The chemical problem at this site is one of contrast: a binder has to satisfy a greasy strand surface, positively charged side chains beside it, and a flexible chain end, all at once. The target is ribonuclease P protein component 4 from the archaeon Cuniculiplasma, part of the enzyme that trims the leading end of precursor tRNA. The binder is a nanobody, and both chains are numbered sequentially from their first residue, not by an antibody scheme.

Target sequence: MKPNKNETRNVALKRIDYLYNLMNSESVVPKSEIVKQIEKLSVRFDITLSKNIKRSYCKNCKYPYEHNYRLRIKKGKVLVTCLNCNNIRRFDISH

Starting nanobody: DVQLQASGGGSVQAGGSLRLSCVASQNISNIDLMGWYRQVPGSQRERVALIFGTLPYYAGSVEGRFTISRDNAKNSIYLQMNNLKPEDSAVYYCRAKDYGDYWGQGTQVTVSS

A model of the two together, with the target as the first chain:
């Protein structure tokens, strides 16, 4: 018997929350692998990640920002530079 | 529509500490930008400290002395202000910015030398 989509999405949501907490703790798994698992669940189950999760890691290198970032605010945009890989992401927060 | 209520202002001597609180009327985990601004009469409102998601940002004049924090369970953000200086005297406003732009009422901070 297959679980319905809501049941499997609810399990995936709980797993994403667990992985997010694991990402913020000491762990034997490289943190970039934890982030990749979160993204995989998000795509597989059509889950929109919360902004707390989306804003917490670099999409280029998949490593959590933690303390390794520079944030600037410029003309209705937030610019986040990853100090691990030097990628810059721009987020529109105007108008 | 997000309603914000700021509190925790007061009078302290230079070197003292205050903790400001801002309570939102709804869940804040999906609000992109929250933070604190301040204004002295006759001047523009200036950024003091912001949280973008989980990433804090500080104005240079307060970095190392102020700490912004976010407690999503209490729908609140806080500003811990240490080693206060007379120059920090102002009305402090909290802000939430996503699609809308919402401001709390001010709370007065007065630092005497």
């Amino acid at each position: 018997m297959k679980p319905n989509k809501n049941e499997t999405r609810n399990v995936a949501l709980k797993r994403i929350d667990y992985l997010y907490n694991l990402m913020n703790s000491e762990s034997v798994v490289p943190k970039s692998e934890i982030v990749k698992q979160i993204e995989k669940l998000s795509v597989r189950f059509d889950i929109t990640l919360s902004k707390n999760i989306k804003r917490s890691y670099c999409k280029n290198c998949k490593y959590p920002y933690e303390h390794n970032y520079r944030l600037r605010i410029k003309k209705g945009k937030v610019l986040v530079t990853c100090l691990n890989c030097n990628n810059i992401r721009r987020f529109d927060i105007s108008h | 529509d997000v309603q914000l209520q700021a509190s925790g202002g007061g009078s302290v001597q230079a070197g003292g500490s205050l903790r400001l609180s801002c309570v939102a009327s709804q869940n804040i985990s999906n609000i992109d930008l929250m933070g604190w601004y301040r204004q002295v009469p006759g001047s523009q409102r200036e950024r003091v400290a912001l949280i973008f998601g989980t990433l804090p940002y500080y104005a240079g004049s307060v970095e190392g002395r102020f700490t912004i924090s976010r407690d999503n369970a209490k729908n609140s953000i806080y500003l811990q202000m240490n080693n206060l200086k007379p120059e920090d005297s102002a009305v402090y406003y909290c802000r939430a910015k996503d699609y809308g732009d919402y401001w709390g009422q001010g709370t007065q901070v007065t630092v005497s030398s």

Everything below, structures and outcomes alike, is computed by a structure prediction model rather than measured, and real binding may differ or be absent.

On the target, Leu71, Ile73, Val78, Val80 and Phe91 form the greasy surface, Tyr65 and Tyr69 flank it, Lys51 and Arg55 supply positive charge, and Ile93, Ser94 and His95 end the chain. In the starting model, the binder's Phe52, Leu55 and Tyr57 cover the greasy surface, while its Asp32 pairs with Lys51 and Arg55.

The first step combines two swaps, N30S and T54D. In the starting design, the side chain of Asn30 hydrogen-bonds to the backbone of target Lys51, and Thr54 rests against target Asn52. Of the two, the starting design and the N30S/T54D variant, the better predicted binder is the starting design. The model settles on no reliable placement for the variant, so the contacts cannot say which swap does the harm.

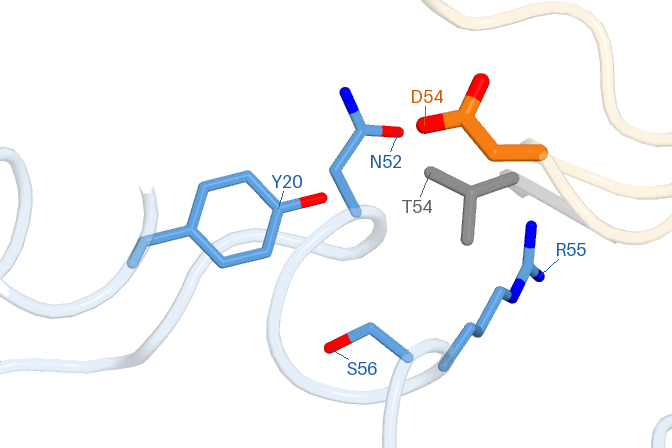
T54D in close-up, with the old side chain in gray, the new one in orange and target residues Tyr20, Asn52, Arg55 and Ser56 in blue. These views use one predicted model apiece and draw its polar contacts as dashes; some don't hold up in repeat predictions, and the text doesn't count them.

The next step is R95K, in the third binding loop. Arg95 has no steady contact with the target. So here's the deal with the R95K variant: it is predicted to bind about as well as the starting design, which stays the reference. Lys95 finds no steady partner either. Elsewhere, binder Asn72 gains a hydrogen bond to target Asn52 and binder Asp98 loses its salt bridge with Lys51. The swap keeps the positive charge, which may be why so little changes.

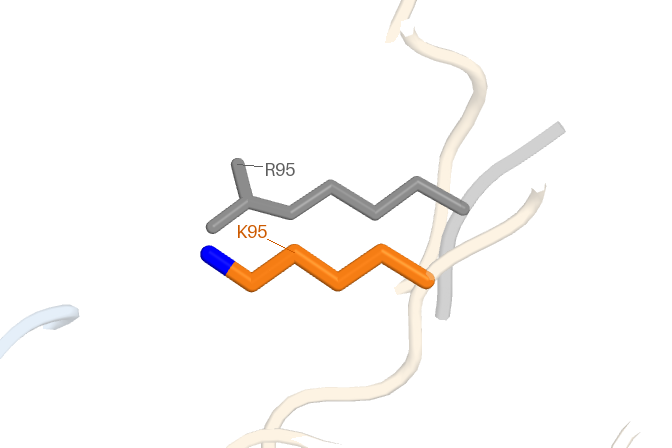
R95K in close-up, with no target residue near enough to be drawn.

K97T changes a neighbor in the same loop. Lys97 only skims target residues Ile93, Ser94 and His95. Status of K97T: predicted affinity improved over the starting design, so Thr97 is carried forward. Thr97 now lies against Ile93, although the Asp98 salt bridge with Lys51 is lost. A small, uncharged side chain probably suits the greasy Ile93 better than a long, charged one.

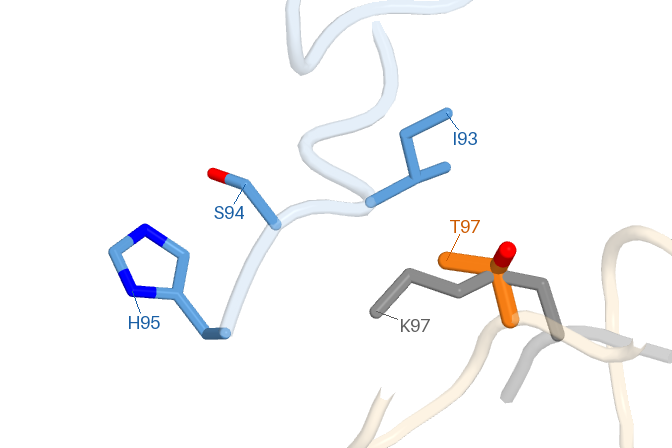
K97T in close-up, beside target residues Ile93, Ser94 and His95.

L55F turns to the second binding loop, where Leu55 nestles against target Tyr65 and Tyr69. Of the two, the best design so far and the L55F variant, the better predicted binder is the best design so far, by a wide margin. The variant's placement is not reliable enough to read contacts from. The larger aromatic ring may simply not fit where leucine does.

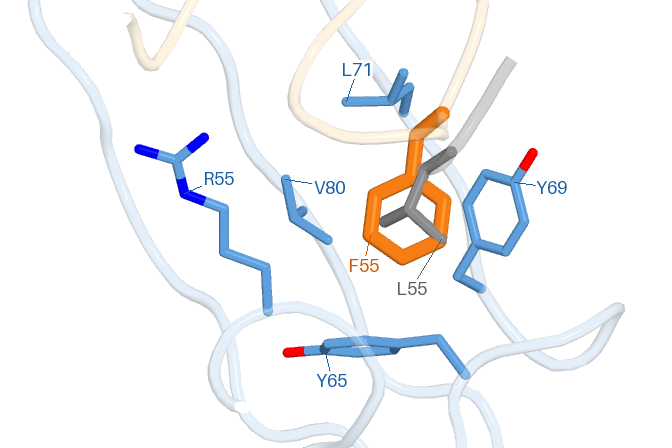
L55F in close-up, with target residues Arg55, Tyr65, Tyr69, Leu71 and Val80.

L33W enlarges a first-loop residue that lies loosely near target Val78 and Ile93. So here's the deal with the L33W variant: it is predicted to bind worse, and Leu33 stays. No dependable pose shows where Trp33 goes, but its bulk may be too much for this spot.

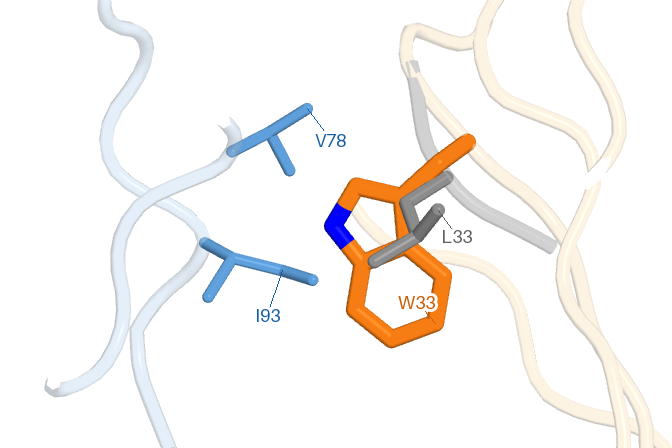
L33W in close-up, with target residues Val78 and Ile93.

The next step pairs L55V with Y99S. Leu55 still lies against target Tyr65 and Tyr69, while Tyr99 has only a glancing contact with His95. Status of L55V with Y99S: predicted affinity far below that of the best design so far, which is kept. The model gives no trustworthy interface for the pair. Valine is shorter than leucine and may fill the space less well, but the loss cannot be assigned to either swap.

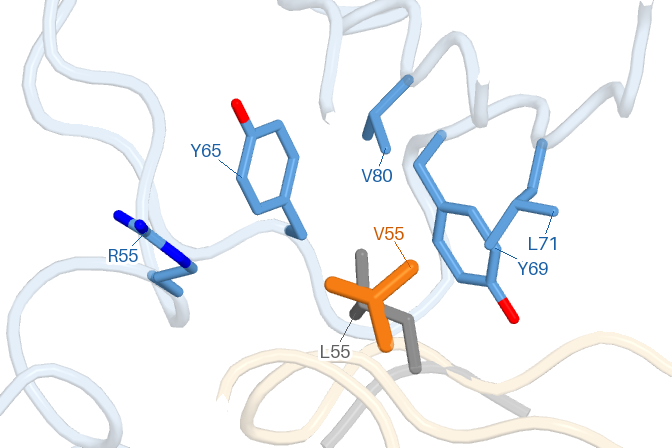
L55V in close-up, with target residues Arg55, Tyr65, Tyr69, Leu71 and Val80.

D32T and L55I come together next. Asp32 lies along target Lys51 and forms salt bridges with Lys51 and Arg55; Leu55 holds its place against the two tyrosines. Of the two, the best design so far and the D32T/L55I variant, the better predicted binder is again the best design so far, and by far. The new contacts cannot be read with confidence. Threonine carries no charge and cannot replace the salt bridges, which may be part of the loss, though L55I is changed at the same time.

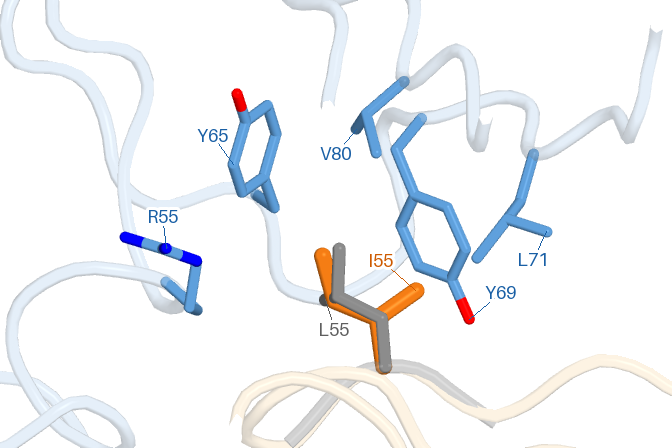
L55I in close-up, from the step that also carries D32T, with target residues Arg55, Tyr65, Tyr69, Leu71 and Val80.

L55I returns, now with Y57R. Leu55 has the same tyrosine contacts as before, and Tyr57 lies against target Leu71. So here's the deal with the L55I/Y57R variant: it is predicted to bind far worse, and neither swap is kept. Its pose is too uncertain to interpret. Arginine would bring charge to a greasy surface, a plausible handicap, but the pair does not isolate it.

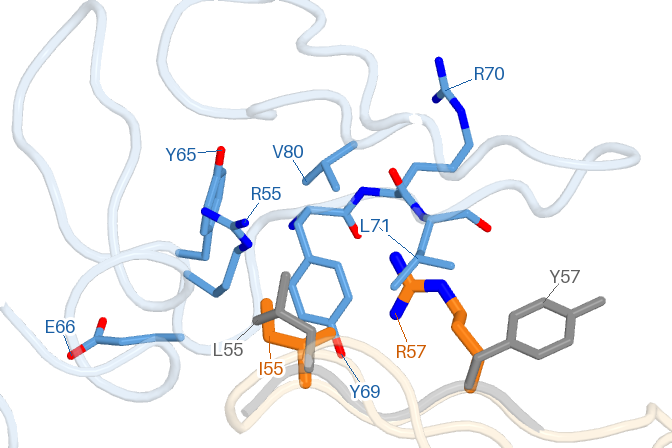
L55I and Y57R in close-up, laid onto the earlier design's pose, with target residues Arg55, Tyr65, Glu66, Tyr69, Arg70, Leu71 and Val80.

The following step joins L33V and T54Y. Leu33 sits lightly by target Val78 and Ile93, and Thr54 touches Asn52. Status of L33V with T54Y: predicted affinity greatly diminished versus the best design so far, which is retained. Without a firm pose, the contacts do not explain the loss or divide it between the two swaps.

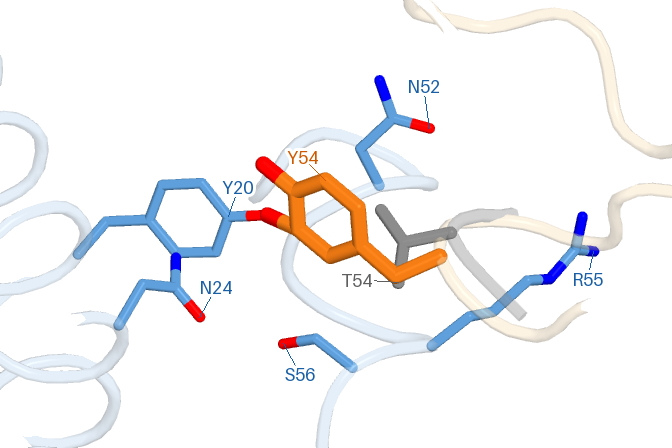
T54Y in close-up, with target residues Tyr20, Asn24, Asn52, Arg55 and Ser56.

F52L trims a large aromatic side chain in the second loop. Phe52 spreads over target Arg55, Val78, Val80 and Phe91. Of the two, the best design so far and the F52L variant, the better predicted binder is the variant, and Leu52 is carried forward. Leu52 itself keeps only Phe91. Around it, however, Ser29 gains a backbone-to-backbone hydrogen bond with Lys51, Leu33 reaches Val78 and Thr97 reaches Ser94, while the backbone of Pro56 loses its hydrogen bond to Tyr69. The smaller side chain may let its neighbors settle closer.

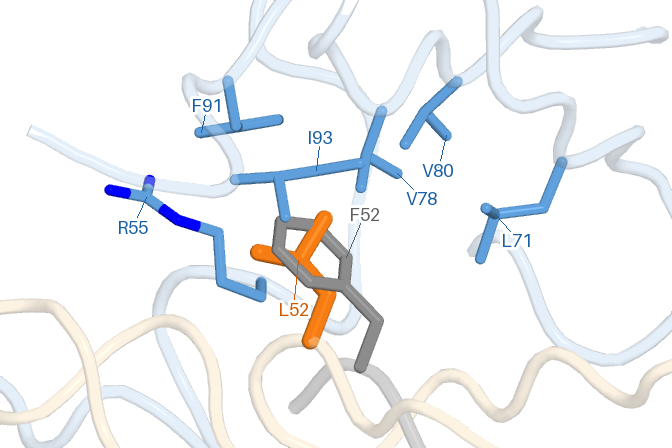
F52L in close-up, with target residues Arg55, Leu71, Val78, Val80, Phe91 and Ile93.

D32W replaces the acid that pairs with target Lys51 and Arg55. So here's the deal with the D32W variant: it is predicted to bind worse, so Asp32 remains. Trp32 covers Lys51, Arg55 and Phe91. The Ser29 backbone bond moves to Asn52, Leu52 trades Phe91 for Val78, Leu33 leaves Val78, and the Pro56 backbone bond to Tyr69 returns. The likely cost is the lost negative charge, which tryptophan's broad surface does not seem to repay.

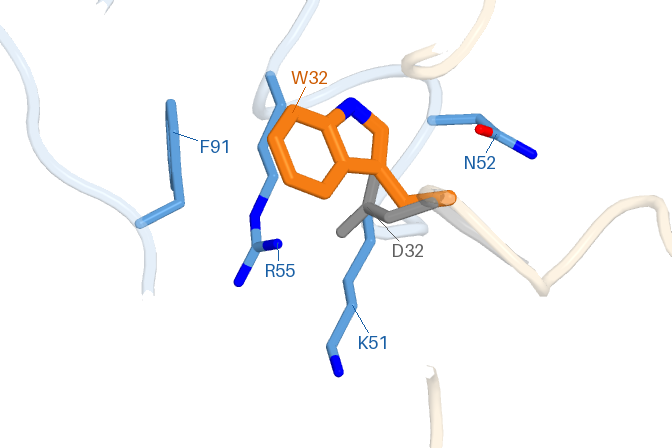
D32W in close-up, with the old binder laid onto the new pose and target residues Lys51, Asn52, Arg55 and Phe91.

Y57F removes only a hydroxyl group from a residue resting on target Leu71 and Ile73. Status of Y57F: predicted affinity retained from the best design so far, which is not replaced. Phe57 keeps both contacts, suggesting that the aromatic ring matters here more than the hydroxyl.

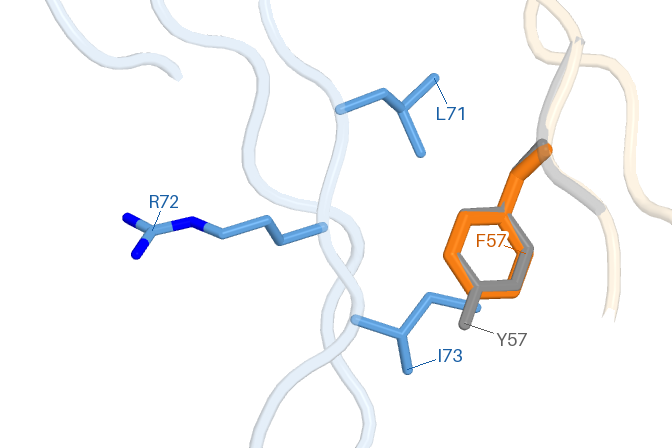
Y57F in close-up, with target residues Leu71, Arg72 and Ile73.

S29N and G100N are tried together. Ser29 shares its backbone bond with target Lys51, and Gly100 merely brushes His95. Of the two, the best design so far and the S29N/G100N variant, the better predicted binder is neither, and the existing design is kept. Asn29 preserves the backbone bond and adds contact with Ser50; Asn100 loses touch with the target. Thr97 and the backbone of Asp98 both gain contact with His95. These small gains bring no clear predicted benefit.

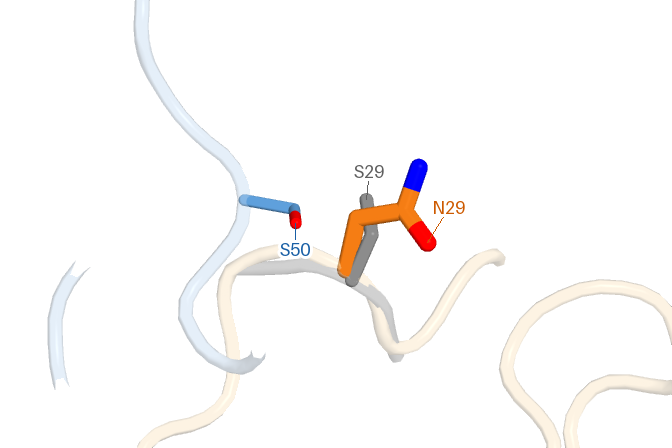
S29N in close-up, with target residue Ser50.

P56E places an acid where Pro56 sits loosely near target Tyr69 and Leu71. So here's the deal with the P56E variant: it is predicted to bind about the same, and Pro56 stays. The backbone of Glu56 bonds to Tyr69, and Leu55 gains Val80, but Thr97 loses Ser94. The gains and the loss may roughly offset one another.

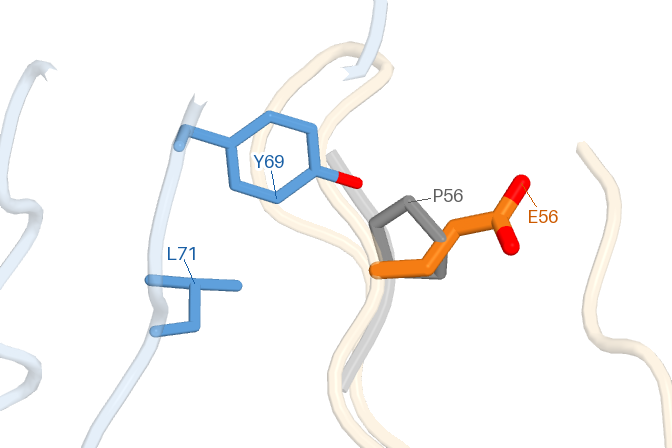
P56E in close-up, with target residues Tyr69 and Leu71.

T97R revisits the third loop. The Thr97 side chain hydrogen-bonds to the backbone of target Ile93 and lies against Ile93 and Ser94, while its backbone bonds to His95. Status of T97R: predicted affinity diminished versus the best design so far, so Thr97 is kept. Arg97 retains just a hydrogen bond to Ser94. As with the original lysine, a long, charged side chain seems a poorer match here than compact threonine.

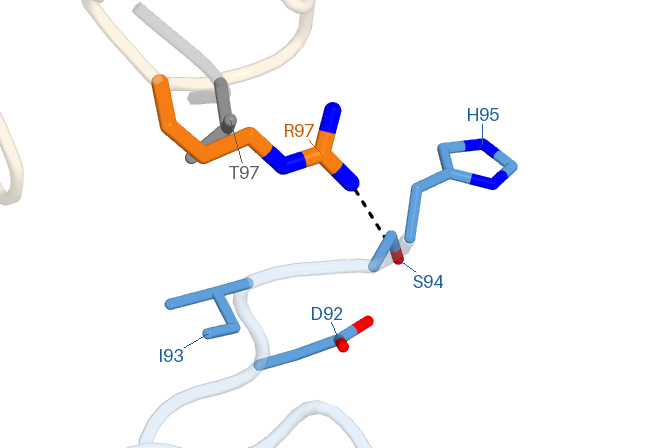
T97R in close-up, with target residues Asp92, Ile93, Ser94 and His95.

L55I is now tested alone, against the same contacts with target Tyr65 and Tyr69. Of the two, the best design so far and the L55I variant, the better predicted binder is the best design so far, by a large margin. No reliable pose emerges. Isoleucine is as greasy as leucine and equal in size, so the shape of the side chain probably matters. The swap is damaging by itself here, which makes it a likely contributor to the earlier paired losses.

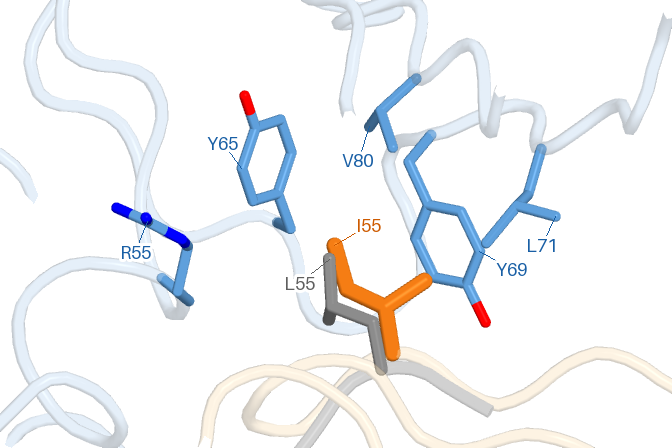
L55I alone in close-up, with target residues Arg55, Tyr65, Tyr69, Leu71 and Val80.

N30S and R95K then arrive together. Asn30 now has only loose contact with target Thr48, Leu49 and Lys51, and Arg95 hovers near Ile93 and Ser94. So here's the deal with the N30S/R95K variant: it is predicted to bind better, and both swaps are carried forward. Ser30 remains loosely near Lys51, while the Lys95 side chain hydrogen-bonds to the backbone of Ile93. Leu50 gains Ile93, Asp101 gains Ser94, and the backbone of Asp98 bonds to His95; Thr97 loses Ser94. The new lysine bond may help, but the pair leaves the credit shared.

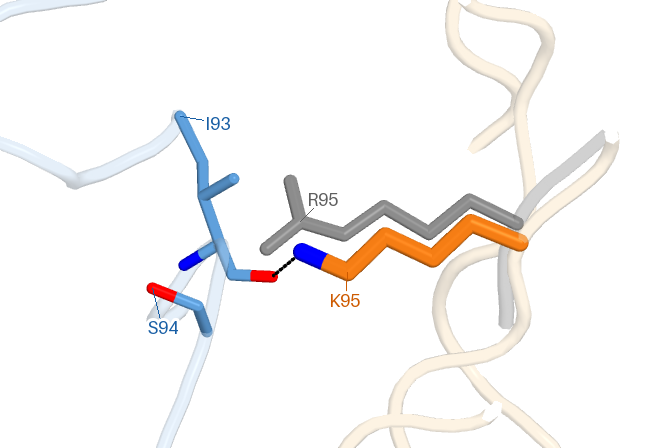
R95K in close-up, from the step that also carries N30S, with target residues Ile93 and Ser94.

G53Y and Y57W form the next pair. Gly53 passes close to target Lys51, Asn52 and Arg55 without firm contact, and Tyr57 covers Leu71 and Ile73. Status of G53Y with Y57W: predicted affinity far lower than that of the best design so far, which stands. Tyr53 does lie over Lys51 and Arg55, and Trp57 keeps both old contacts. Yet Ser29 loses its backbone bond to Lys51 as Ser30 gains one, Asp32 no longer lies along Lys51, and Leu50 shifts from Ile93 to Ile73. These changes do not fully explain so large a drop.

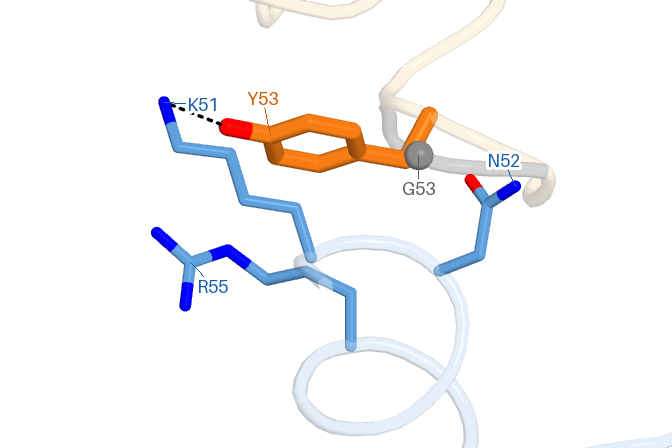
G53Y in close-up, with target residues Lys51, Asn52 and Arg55.

The overall best is therefore the design carrying N30S, F52L, R95K and K97T, predicted to bind far better than the starting nanobody.

Final nanobody: DVQLQASGGGSVQAGGSLRLSCVASQNISSIDLMGWYRQVPGSQRERVALILGTLPYYAGSVEGRFTISRDNAKNSIYLQMNNLKPEDSAVYYCKATDYGDYWGQGTQVTVSS

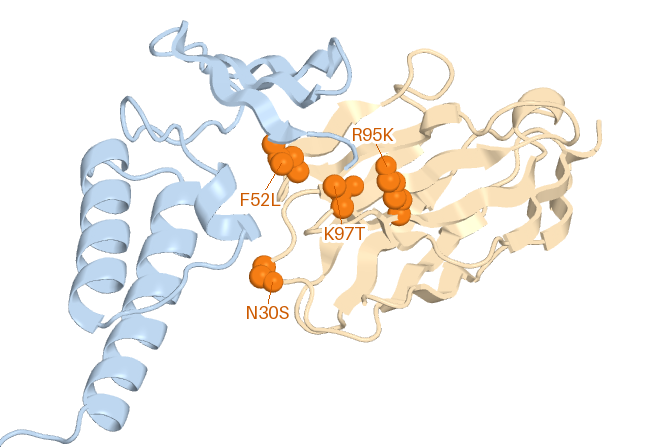
The whole final complex, with the target in pale blue, the binder in pale orange and the side chains that differ from the start as orange spheres.

Taken together, the predictions favor a binder that matches each part of this site separately. Against target Tyr65 and Tyr69, position 55 wants leucine: isoleucine alone and phenylalanine both fare far worse, and valine does so in a pair. Over Leu71 and Ile73, position 57 wants an aromatic ring, with tyrosine and phenylalanine about equal; arginine and tryptophan appear only in failing pairs, so their own effects stay open. Facing Phe91, position 52 favors leucine over the larger phenylalanine.

Beside Lys51 and Arg55, position 32 wants an acid, since tryptophan weakens predicted binding and threonine does no better in a pair. Near Val78 and Ile93, leucine at position 33 is the safest choice; tryptophan is worse, and valine is tested only alongside another swap. At the chain end, position 97 favors small, uncharged threonine over lysine or arginine, while lysine at 95 can reach the backbone of Ile93, though its benefit is seen only together with N30S. What to avoid, on these predictions, is reshaping Leu55, giving up the charge of Asp32, or placing a long, charged side chain at position 97. New contacts alone are no guarantee of a better binder.